Scientist: The target is the mycobacterial molybdopterin synthase sulfur carrier subunit: MTQVSDESAGIQVTVRYFAAARAAAGAGSEKVTLRSGATVAELIDGLSVRDVRLATVLSRCSYLRDGIVVRDDAVALSAGDTIDVLPPFAGG

The starting binder is an antibody Fv: VH: EVQLQQSGAELVRPGALVKLSCKASGFTLSDVMMHWVKQRPEQGLELIGWILSDVNIIIYDPKFQDKASITADTSSNTAYLQLSSLTSEDTAVYYCARHTKVGLQYWGQGTTLTVSS VL: DIKMTQSPSSMSASLGESVTITCKASRDIDDFVSWYQQKPWKSPKTLIYYADKLSDGVPSRFSGSGSGQDYSLTISSLESDDTATYYCLQDHSMLLTFGSGTKLELK

A model of the two together, with the target as the first chain:
């Protein structure tokens, strides 16, 4: 039984999917609600458990949090953050 | 705090090559998507392309794929736009801009390029 | 790629009036639209992002609205300082595209 406090202190972030990640997700973007203090790693894990095809693509992606490359996915998310999901590219 | 300082105006002849620079301060340039935008007189804004050098992504609008070369130098925290085979159609103001969740939030002051015979 | 059709291309209005500028995207862009003001010889400045969110330091007489493919910028209580060219921008795709711009002149 999941306990929800009166504070229901979830945060909402927006995930934007590009190129192959968009195809795998079946959407260009989505809003995701997470616990307060959730990390980028937790977000990616949560998205990955939905679908094996999506999980495979996500394992190869780079991520930006509000336009800055995520090097340490243990960083905590904040409400209103935008996470860009960029799959690898064959060249420019 | 966040600033983008672009190189000075250029006057060049057709057929030449020019390299424009955009020095970033207040943030690490390689961590962000840095865009180059062209604006011809009395015309709108056009994306040339962008670079995210930390992960080796460079994207060009197809119209500029054979005209422009975008690079970055992490040690000097500077992005570059090289334009080749210049014609009068390249006469424009060129901006660098940093993308964030707010869109193209931070802009350089622009560099005027004039291509004149 | 996503085309942004902006209208009108130019307009004139009087101080204190309200004007609306529109952008139509060639496909659903999930509110990933921003609006810019550019004054002569200056770089663009963000007014609105995520369709309806006011950028820091921008007066509340600027507002954005819309969803899906259809988006608008409204400027209420026009001031002389609002003489500028306005652009929409989509960043839903990896290749950002601008609307063609709207030149606003005050009488």
């Amino acid at each position: 039984m999941t306990q929800v406090s009166d504070e229901s202190a979830g945060i909402q972030v927006t995930v934007r999917y590009f190129a192959a990640a968009r195809a795998a997700a079946g959407a260009g973007s989505e809003k995701v609600t997470l616990r307060s203090g959730a990390t980028v790693a937790e977000l990616i894990d949560g998205l990955s458990v939905r679908d094996v095809r999506l999980a495979t693509v996500l394992s190869r992606c780079s991520y930006l949090r509000d336009g800055i490359v995520v090097r340490d996915d243990a960083v905590a998310l904040s409400a209103g953050d935008t996470i860009d999901v960029l799959p690898p590219f064959a060249g420019g | 705090e966040v600033q983008l300082q672009q190189s000075g105006a250029e006057l060049v002849r057709p057929g030449a090559l020019v390299k424009l620079s955009c020095k970033a301060s207040g943030f690490t340039l390689s961590d962000v998507m840095m865009h180059w935008v062209k604006q011809r007189p009395e015309q709108g804004l056009e994306l040339i392309g962008w670079i995210l050098s930390d992960v080796n992504i460079i994207i060009y609008d197809p119209k500029f794929q054979d005209k422009a070369s975008i690079t970055a130098d992490t040690s000097s925290n500077t992005a570059y736009l090289q334009l080749s085979s210049l014609t009068s159609e390249d006469t424009a103001v060129y901006y660098c801009a940093r993308h964030t969740k707010v869109g193209l939030q931070y802009w350089g002051q622009g560099t005027t390029l004039t291509v004149s015979s | 790629d996503i085309k942004m059709t902006q209208s009108p291309s130019s307009m004139s209005a009087s101080l204190g009036e309200s004007v609306t500028i529109t952008c139509k995207a060639s496909r659903d862009i999930d509110d990933f639209v921003s609006w810019y003001q550019q004054k002569p010889w200056k770089s663009p400045k963000t007014l609105i992002y995520y369709a309806d969110k006011l950028s820091d330091g921008v007066p509340s007489r600027f507002s954005g609205s819309g969803s899906g493919q259809d988006y608008s910028l409204t400027i209420s209580s026009l001031e002389s300082d609002d003489t500028a060219t306005y652009y929409c921008l989509q960043d839903h795709s990896m290749l950002l595209t601008f609307g063609s711009g709207t030149k606003l002149e005050l009488k």

Where does it sit?

Colleague: Across a strand surface carrying the target's Arg16, Phe18, Leu64 and Leu86, bordered by helical Arg22 and loops bearing Gly28, Asp66, Val69, Arg71 and Phe89. Binder residues get HC or LC, for heavy or light chain, and unprefixed ones are the target's. Numbering is sequential along each chain. All structures and binding effects here are computed, not measured.

Scientist: Each round is compared with the template, the best design so far. First comes glutamate in place of LC Asp91, which forms a salt bridge with Arg16. What's that likely to do to binding?

Colleague: Likely nothing, by the prediction, so the template stays. Glutamate makes the same bridge, suggesting that either length of acid serves.

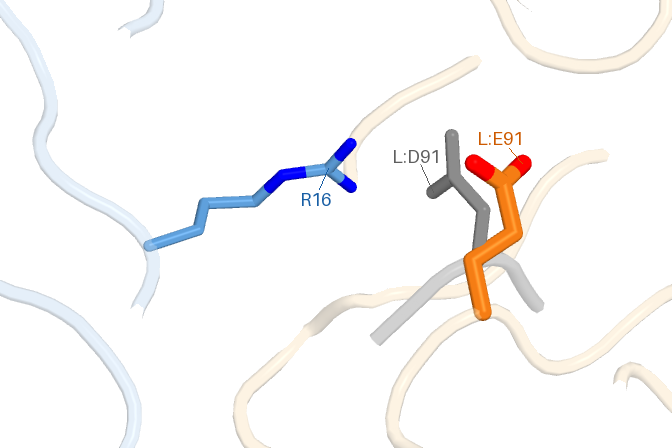
Glutamate in place of LC Asp91 beside Arg16, with the old side chain gray, the new one orange and target residues blue. In every panel, a dashed line is a polar contact in that particular model; the text follows the consensus of the predictions, so the two can differ.

Scientist: Next is lysine in place of HC Asn56, which has no lasting target contact, with glutamate in place of LC Asp30, which grazes Gly28 and Ser29. Say whether the pair raises predicted binding.

Colleague: It does, and both enter the template. LC Glu30 lies against Gly28 and hydrogen-bonds to the backbone there and at Ser29, while LC Tyr50 meets Arg16. HC Lys56 stays clear of the target. Glutamate's extra reach is a plausible cause, though neither mutation is tested alone.

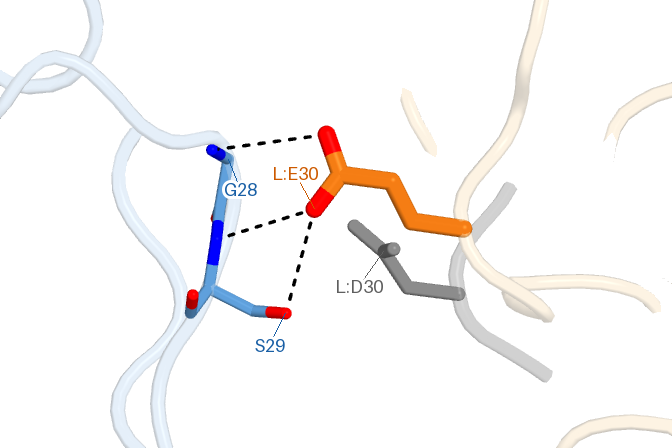
Glutamate in place of LC Asp30, with Gly28 and Ser29.

Scientist: LC His92 rests against Arg22 and hydrogen-bonds to it, including through its own backbone. Label phenylalanine in place of LC His92 as a predicted gain, loss or neutral.

Colleague: A gain, and it's carried forward. The backbone bond survives, and the ring covers both Arg22 and Gly28. HC Ile57 picks up Leu86, while HC Lys101 leaves Thr82 and LC Tyr50 leaves Arg16. Broader nonpolar contact seems worth more than histidine's side-chain bond.

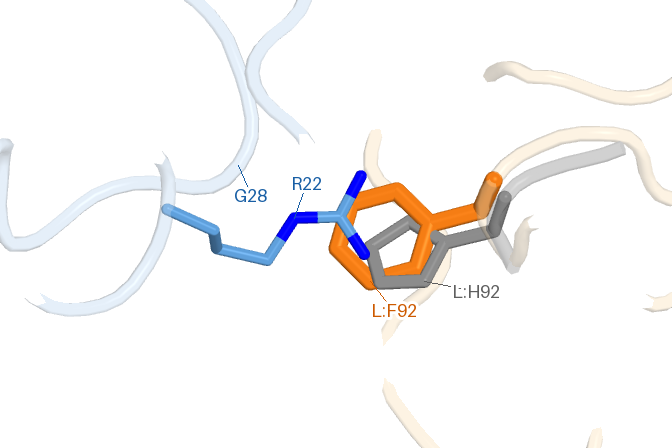
Phenylalanine in place of LC His92, with Arg22 and Gly28.

Scientist: Take aspartate in place of HC Met33, which contacts Leu64, and tyrosine in place of LC Phe32, which lies against Arg16 and Ser29. Do they hurt binding?

Colleague: Yes, the predicted loss is large. Tyrosine keeps the ring's contacts, but aspartate only skims Leu64 and Gly67. A short, charged side chain beside a leucine is the likelier culprit, since it sheds water for little return.

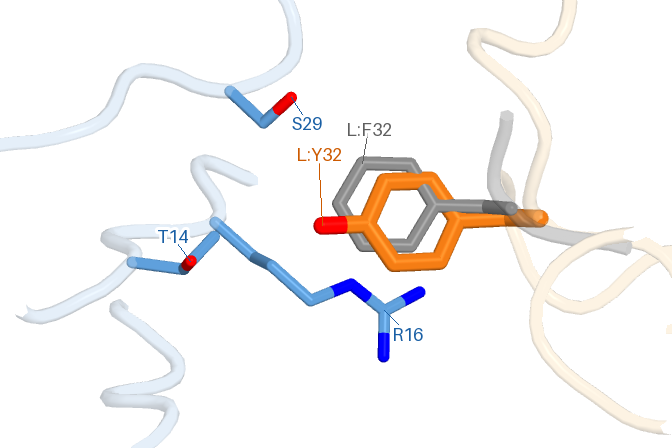
Tyrosine in place of LC Phe32, with Thr14, Arg16 and Ser29.

Scientist: HC Lys101 forms a salt bridge with Asp66 and a hydrogen bond to Gly80's backbone. What's aspartate in place of HC Lys101 likely to do?

Colleague: Likely nothing, and lysine stays. Both bonds disappear, and the new acid sits against Asp66, a like charge. The contacts don't explain that tolerance.

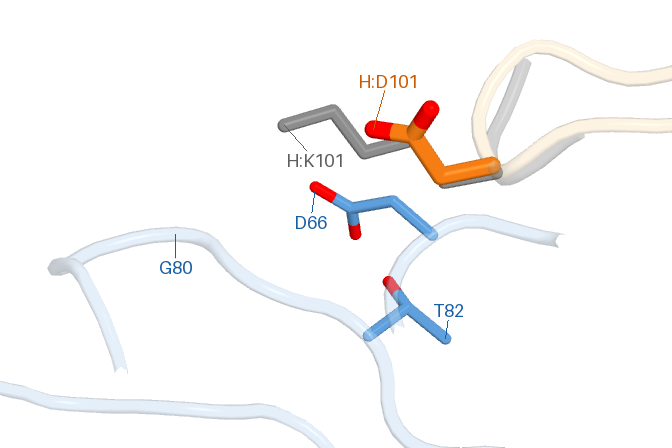
Aspartate in place of HC Lys101, with Asp66, Gly80 and Thr82.

Scientist: Now methionine in place of HC Leu52, which nestles against Leu64 and Val69, with alanine in place of LC Met94, which contacts Phe18. Say whether they raise predicted binding.

Colleague: They don't; they lower it sharply. HC Met52 keeps leucine's partners, whereas LC Ala94 hardly reaches Phe18. Alanine may leave a gap, but the flexible methionine could cost something too.

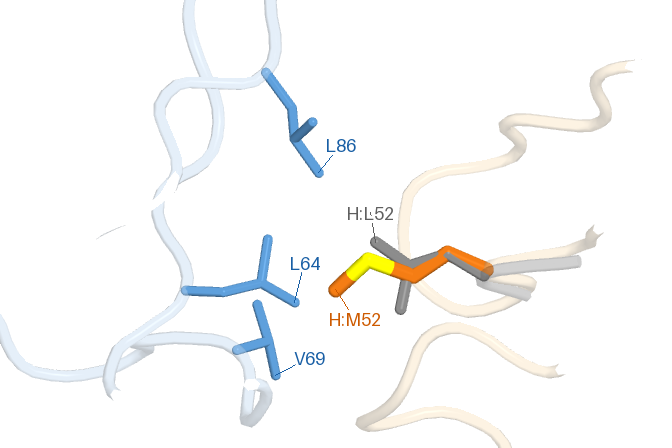
Methionine in place of HC Leu52, with Leu64, Val69 and Leu86.

Scientist: Then leucine in place of HC Met33, on Leu64, with threonine in place of LC Phe92, on Arg22 and Gly28. Predicted gain, loss or neutral?

Colleague: Loss. HC Leu33 lets go of Leu64, LC Thr92 keeps only the backbone bond to Arg22, and HC Ile57 loses Leu86. LC Glu30 gains a bridge to Arg22 and LC Met94 reaches Leu86, apparently too little compensation. Both mutations give up packing, so either could be responsible.

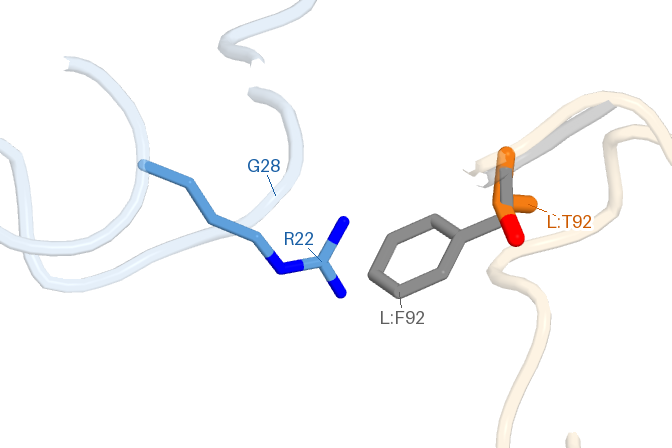
Threonine in place of LC Phe92, with Arg22 and Gly28.

Scientist: Consider alanine in place of HC Val102, which has no persistent target contact, and glutamate in place of LC Met94, on Phe18. Do they hurt binding?

Colleague: No, they're predicted to help, and both join the template. LC Glu94 forms a salt bridge with Arg22, hydrogen-bonds to Ala19's backbone and lies against Ala19 and Phe89. HC Ala102 makes no lasting contact. Glutamate probably suits this spot by combining a packing stem with a charged tip.

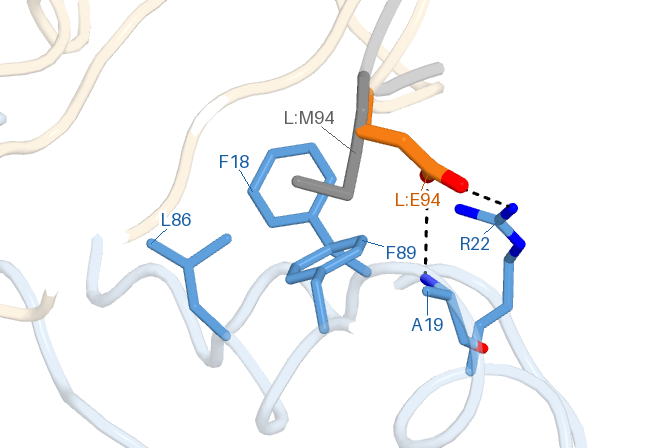
Glutamate in place of LC Met94, with Phe18, Ala19, Arg22, Leu86 and Phe89.

Scientist: What's likely with serine in place of HC Leu52, on Leu64 and Val69, plus valine in place of HC Ile57, on Leu86 and Phe89?

Colleague: They're predicted to weaken binding a great deal. Valine keeps both partners, but serine loses leucine's and merely brushes Leu86. HC Asp54 also slips off Val69. Uncovering that hydrophobic patch is the most plausible cause.

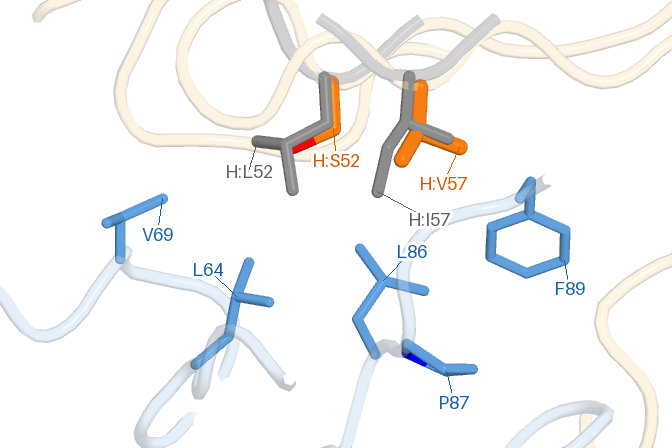
Serine in place of HC Leu52 and valine in place of HC Ile57, with Leu64, Val69, Leu86, Pro87 and Phe89.

Scientist: HC His99 only grazes Arg16, Gly67 and Asp84. Say whether tyrosine in place of HC His99 raises predicted binding.

Colleague: It doesn't; it lowers it. Tyrosine leans on Arg16 and hydrogen-bonds to it, but LC Glu94 loses its hold on Ala19. The larger ring may shift the fit, buying one contact at another's expense.

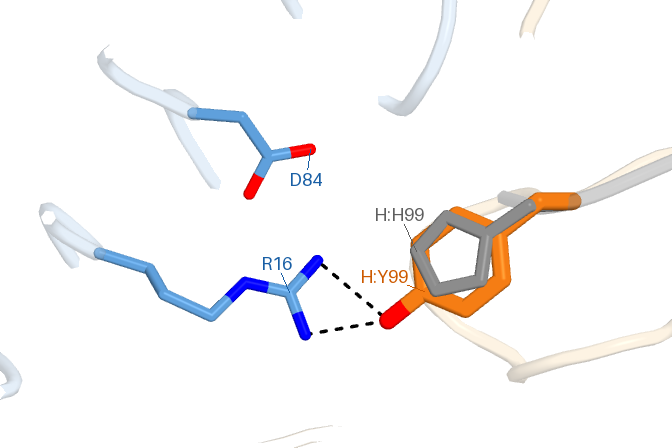
Tyrosine in place of HC His99, with Arg16 and Asp84.

Scientist: Label isoleucine in place of HC Leu52, on Leu64 and Val69, together with threonine in place of LC Phe92, on Arg22 and Gly28.

Colleague: A predicted loss. Isoleucine keeps Leu64 but not Val69, and threonine scarcely meets Arg16 or Arg22. HC Asp54 leaves Val69, though HC Val55 reaches it and HC Met33 finds Phe18. Both variants with LC Thr92 do worse, which hints that it's too small, but each carries another mutation.

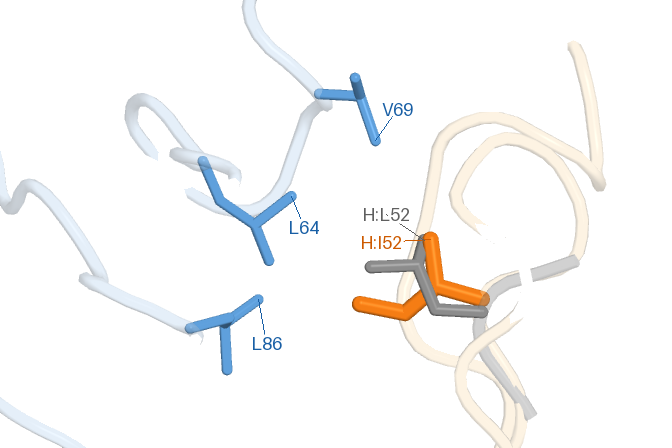
Isoleucine in place of HC Leu52, with Leu64, Val69 and Leu86.

Scientist: LC Glu94 engages Ala19, Arg22 and Phe89. Does methionine in place of LC Glu94 hurt binding?

Colleague: Yes, it's predicted to. Methionine contacts Phe18 and Phe89 but offers neither the salt bridge nor the hydrogen bond. Since HC Ala102 remains, this reversal isolates a benefit from glutamate, probably through those polar bonds.

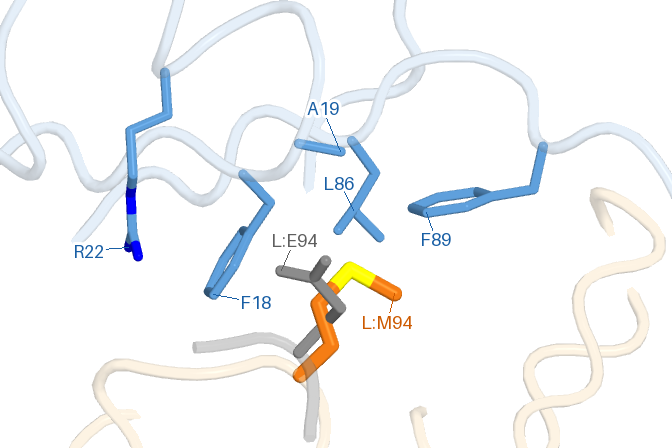
Methionine in place of LC Glu94, with Phe18, Ala19, Arg22, Leu86 and Phe89.

Scientist: What's leucine in place of LC Phe92, the ring over Arg22 and Gly28, likely to do?

Colleague: Likely nothing, so phenylalanine stays. Leucine retains only Gly28. Beside the histidine and threonine results, that suggests nonpolar bulk matters more than an aromatic ring.

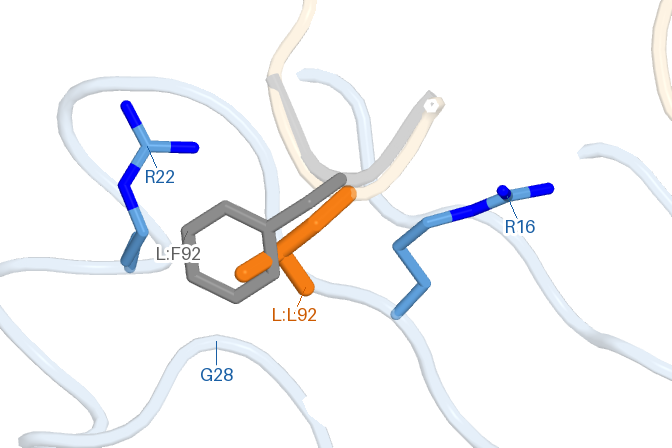
Leucine in place of LC Phe92, with Arg16, Arg22 and Gly28.

Scientist: HC Asp31 has a salt bridge with Arg71 and a backbone-to-backbone hydrogen bond with Val69. LC Ser93 just brushes Phe18 and Arg22. Say whether histidine in place of HC Asp31, with tryptophan in place of LC Ser93, raises predicted binding.

Colleague: It doesn't; it lowers it greatly. Histidine keeps the backbone bond but only rests against Arg71, and tryptophan leans on Arg22. LC Glu30 loses its bond to Gly28, and HC Asp54 leaves Val69. The missing bridge, crowding by tryptophan, or both could account for it.

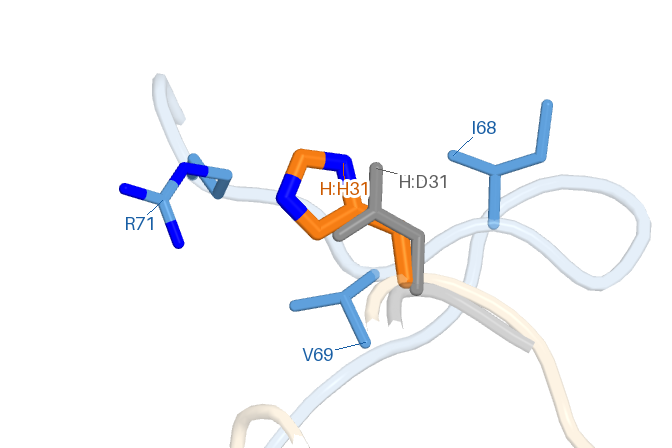
Histidine in place of HC Asp31, with Ile68, Val69 and Arg71.

Scientist: Now tryptophan in place of LC Phe32, on Arg16 and Ser29, with aspartate in place of LC Glu94, on Ala19, Arg22 and Phe89. Predicted gain, loss or neutral?

Colleague: Neutral, and the template stands. Tryptophan extends the ring's coverage to Thr14 and Thr82 and hydrogen-bonds to Ser29, while HC Lys101 regains Thr82. The shorter aspartate keeps only Phe89. A gain and a loss may be cancelling.

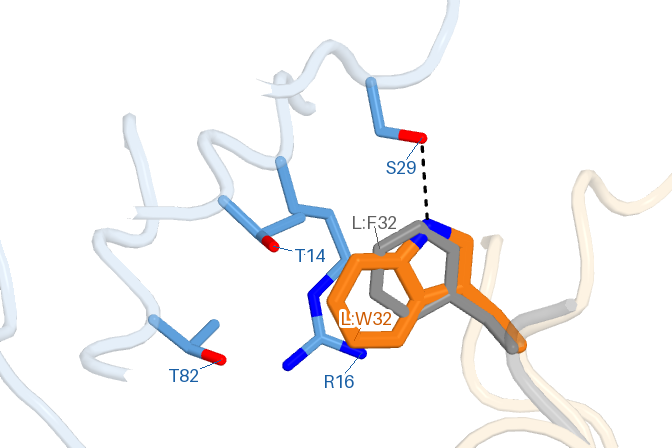
Tryptophan in place of LC Phe32, with Thr14, Arg16, Ser29 and Thr82.

Scientist: HC Val32 makes only glancing contact with Gly67 and Ile68. Does leucine in place of HC Val32 hurt binding?

Colleague: Yes, severely, in the prediction. Leucine just skims Gly67, yet HC Asp54 loses Val69, HC Ile57 loses Leu86 and LC Glu94 loses its bond to Ala19. Such scattered effects suggest that valine helps set the loop's shape or the docking angle.

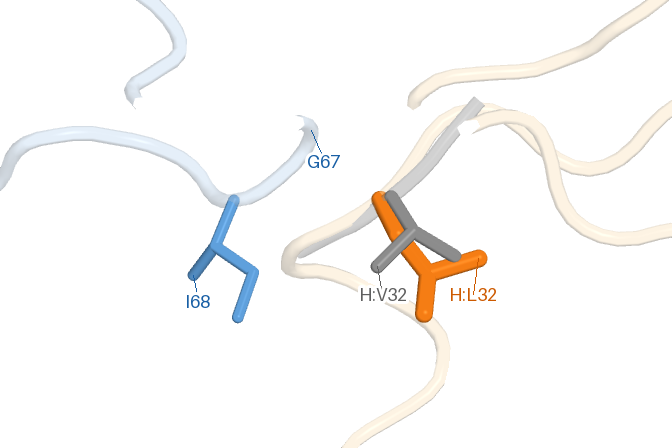
Leucine in place of HC Val32, with Gly67 and Ile68.

Scientist: LC Asp91 holds Arg16 by a salt bridge and a backbone hydrogen bond, and LC Ser93 lightly touches Phe18 and Arg22. What's arginine in place of each likely to do?

Colleague: It's expected to diminish binding greatly. The backbone bond remains, but LC Arg91 now faces Arg16 and LC Arg93 presses against Arg22. LC Phe92 comes off Arg22, and LC Glu94 loses its bond to Ala19. Charge repulsion is the natural reading, perhaps worsened by bulk.

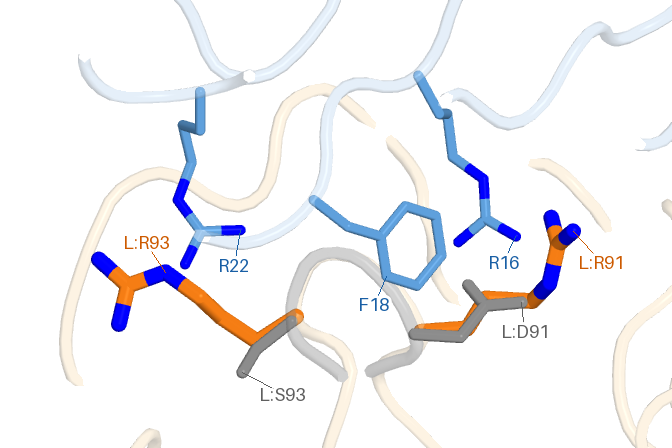
Arginine in place of LC Asp91 and LC Ser93, with Arg16, Phe18 and Arg22.

Scientist: Which design comes out best?

Colleague: The one carrying HC Lys56, HC Ala102, LC Glu30, LC Phe92 and LC Glu94. It's predicted to bind far better than the start, with a confidently modelled interface: VH: EVQLQQSGAELVRPGALVKLSCKASGFTLSDVMMHWVKQRPEQGLELIGWILSDVKIIIYDPKFQDKASITADTSSNTAYLQLSSLTSEDTAVYYCARHTKAGLQYWGQGTTLTVSS VL: DIKMTQSPSSMSASLGESVTITCKASRDIEDFVSWYQQKPWKSPKTLIYYADKLSDGVPSRFSGSGSGQDYSLTISSLESDDTATYYCLQDFSELLTFGSGTKLELK

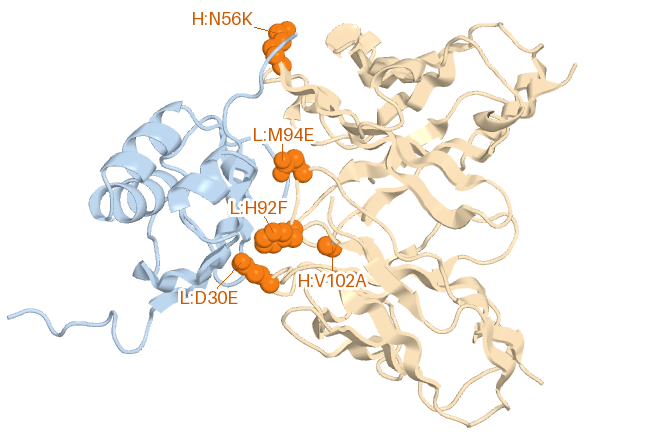
The final complex, with the target pale blue, the binder pale orange and side chains that differ from the start as orange spheres.

Scientist: So what does this target want from a binder?

Colleague: The predictions favor acids facing its arginines: aspartate or glutamate at LC 91 for Arg16, glutamate at LC 94 for Arg22, and probably HC Asp31 and HC Asp54 for Arg71. LC Glu30 appears to have the reach for the backbone at Gly28 and Ser29.

They also favor nonpolar cover: HC Met33 and HC Leu52 over Leu64 and Val69, HC Ile57 and HC Ile59 toward Leu86 and Phe89, an aromatic ring at LC 32, and phenylalanine or leucine at LC 92. The charge at HC 101 seems to matter little.

They disfavor leucine at HC 32 and tyrosine at HC 99. On the less certain evidence of paired mutations, they also argue against small polar residues on the hydrophobic patch, bulk at LC 93, and added positive charge beside Arg16 and Arg22.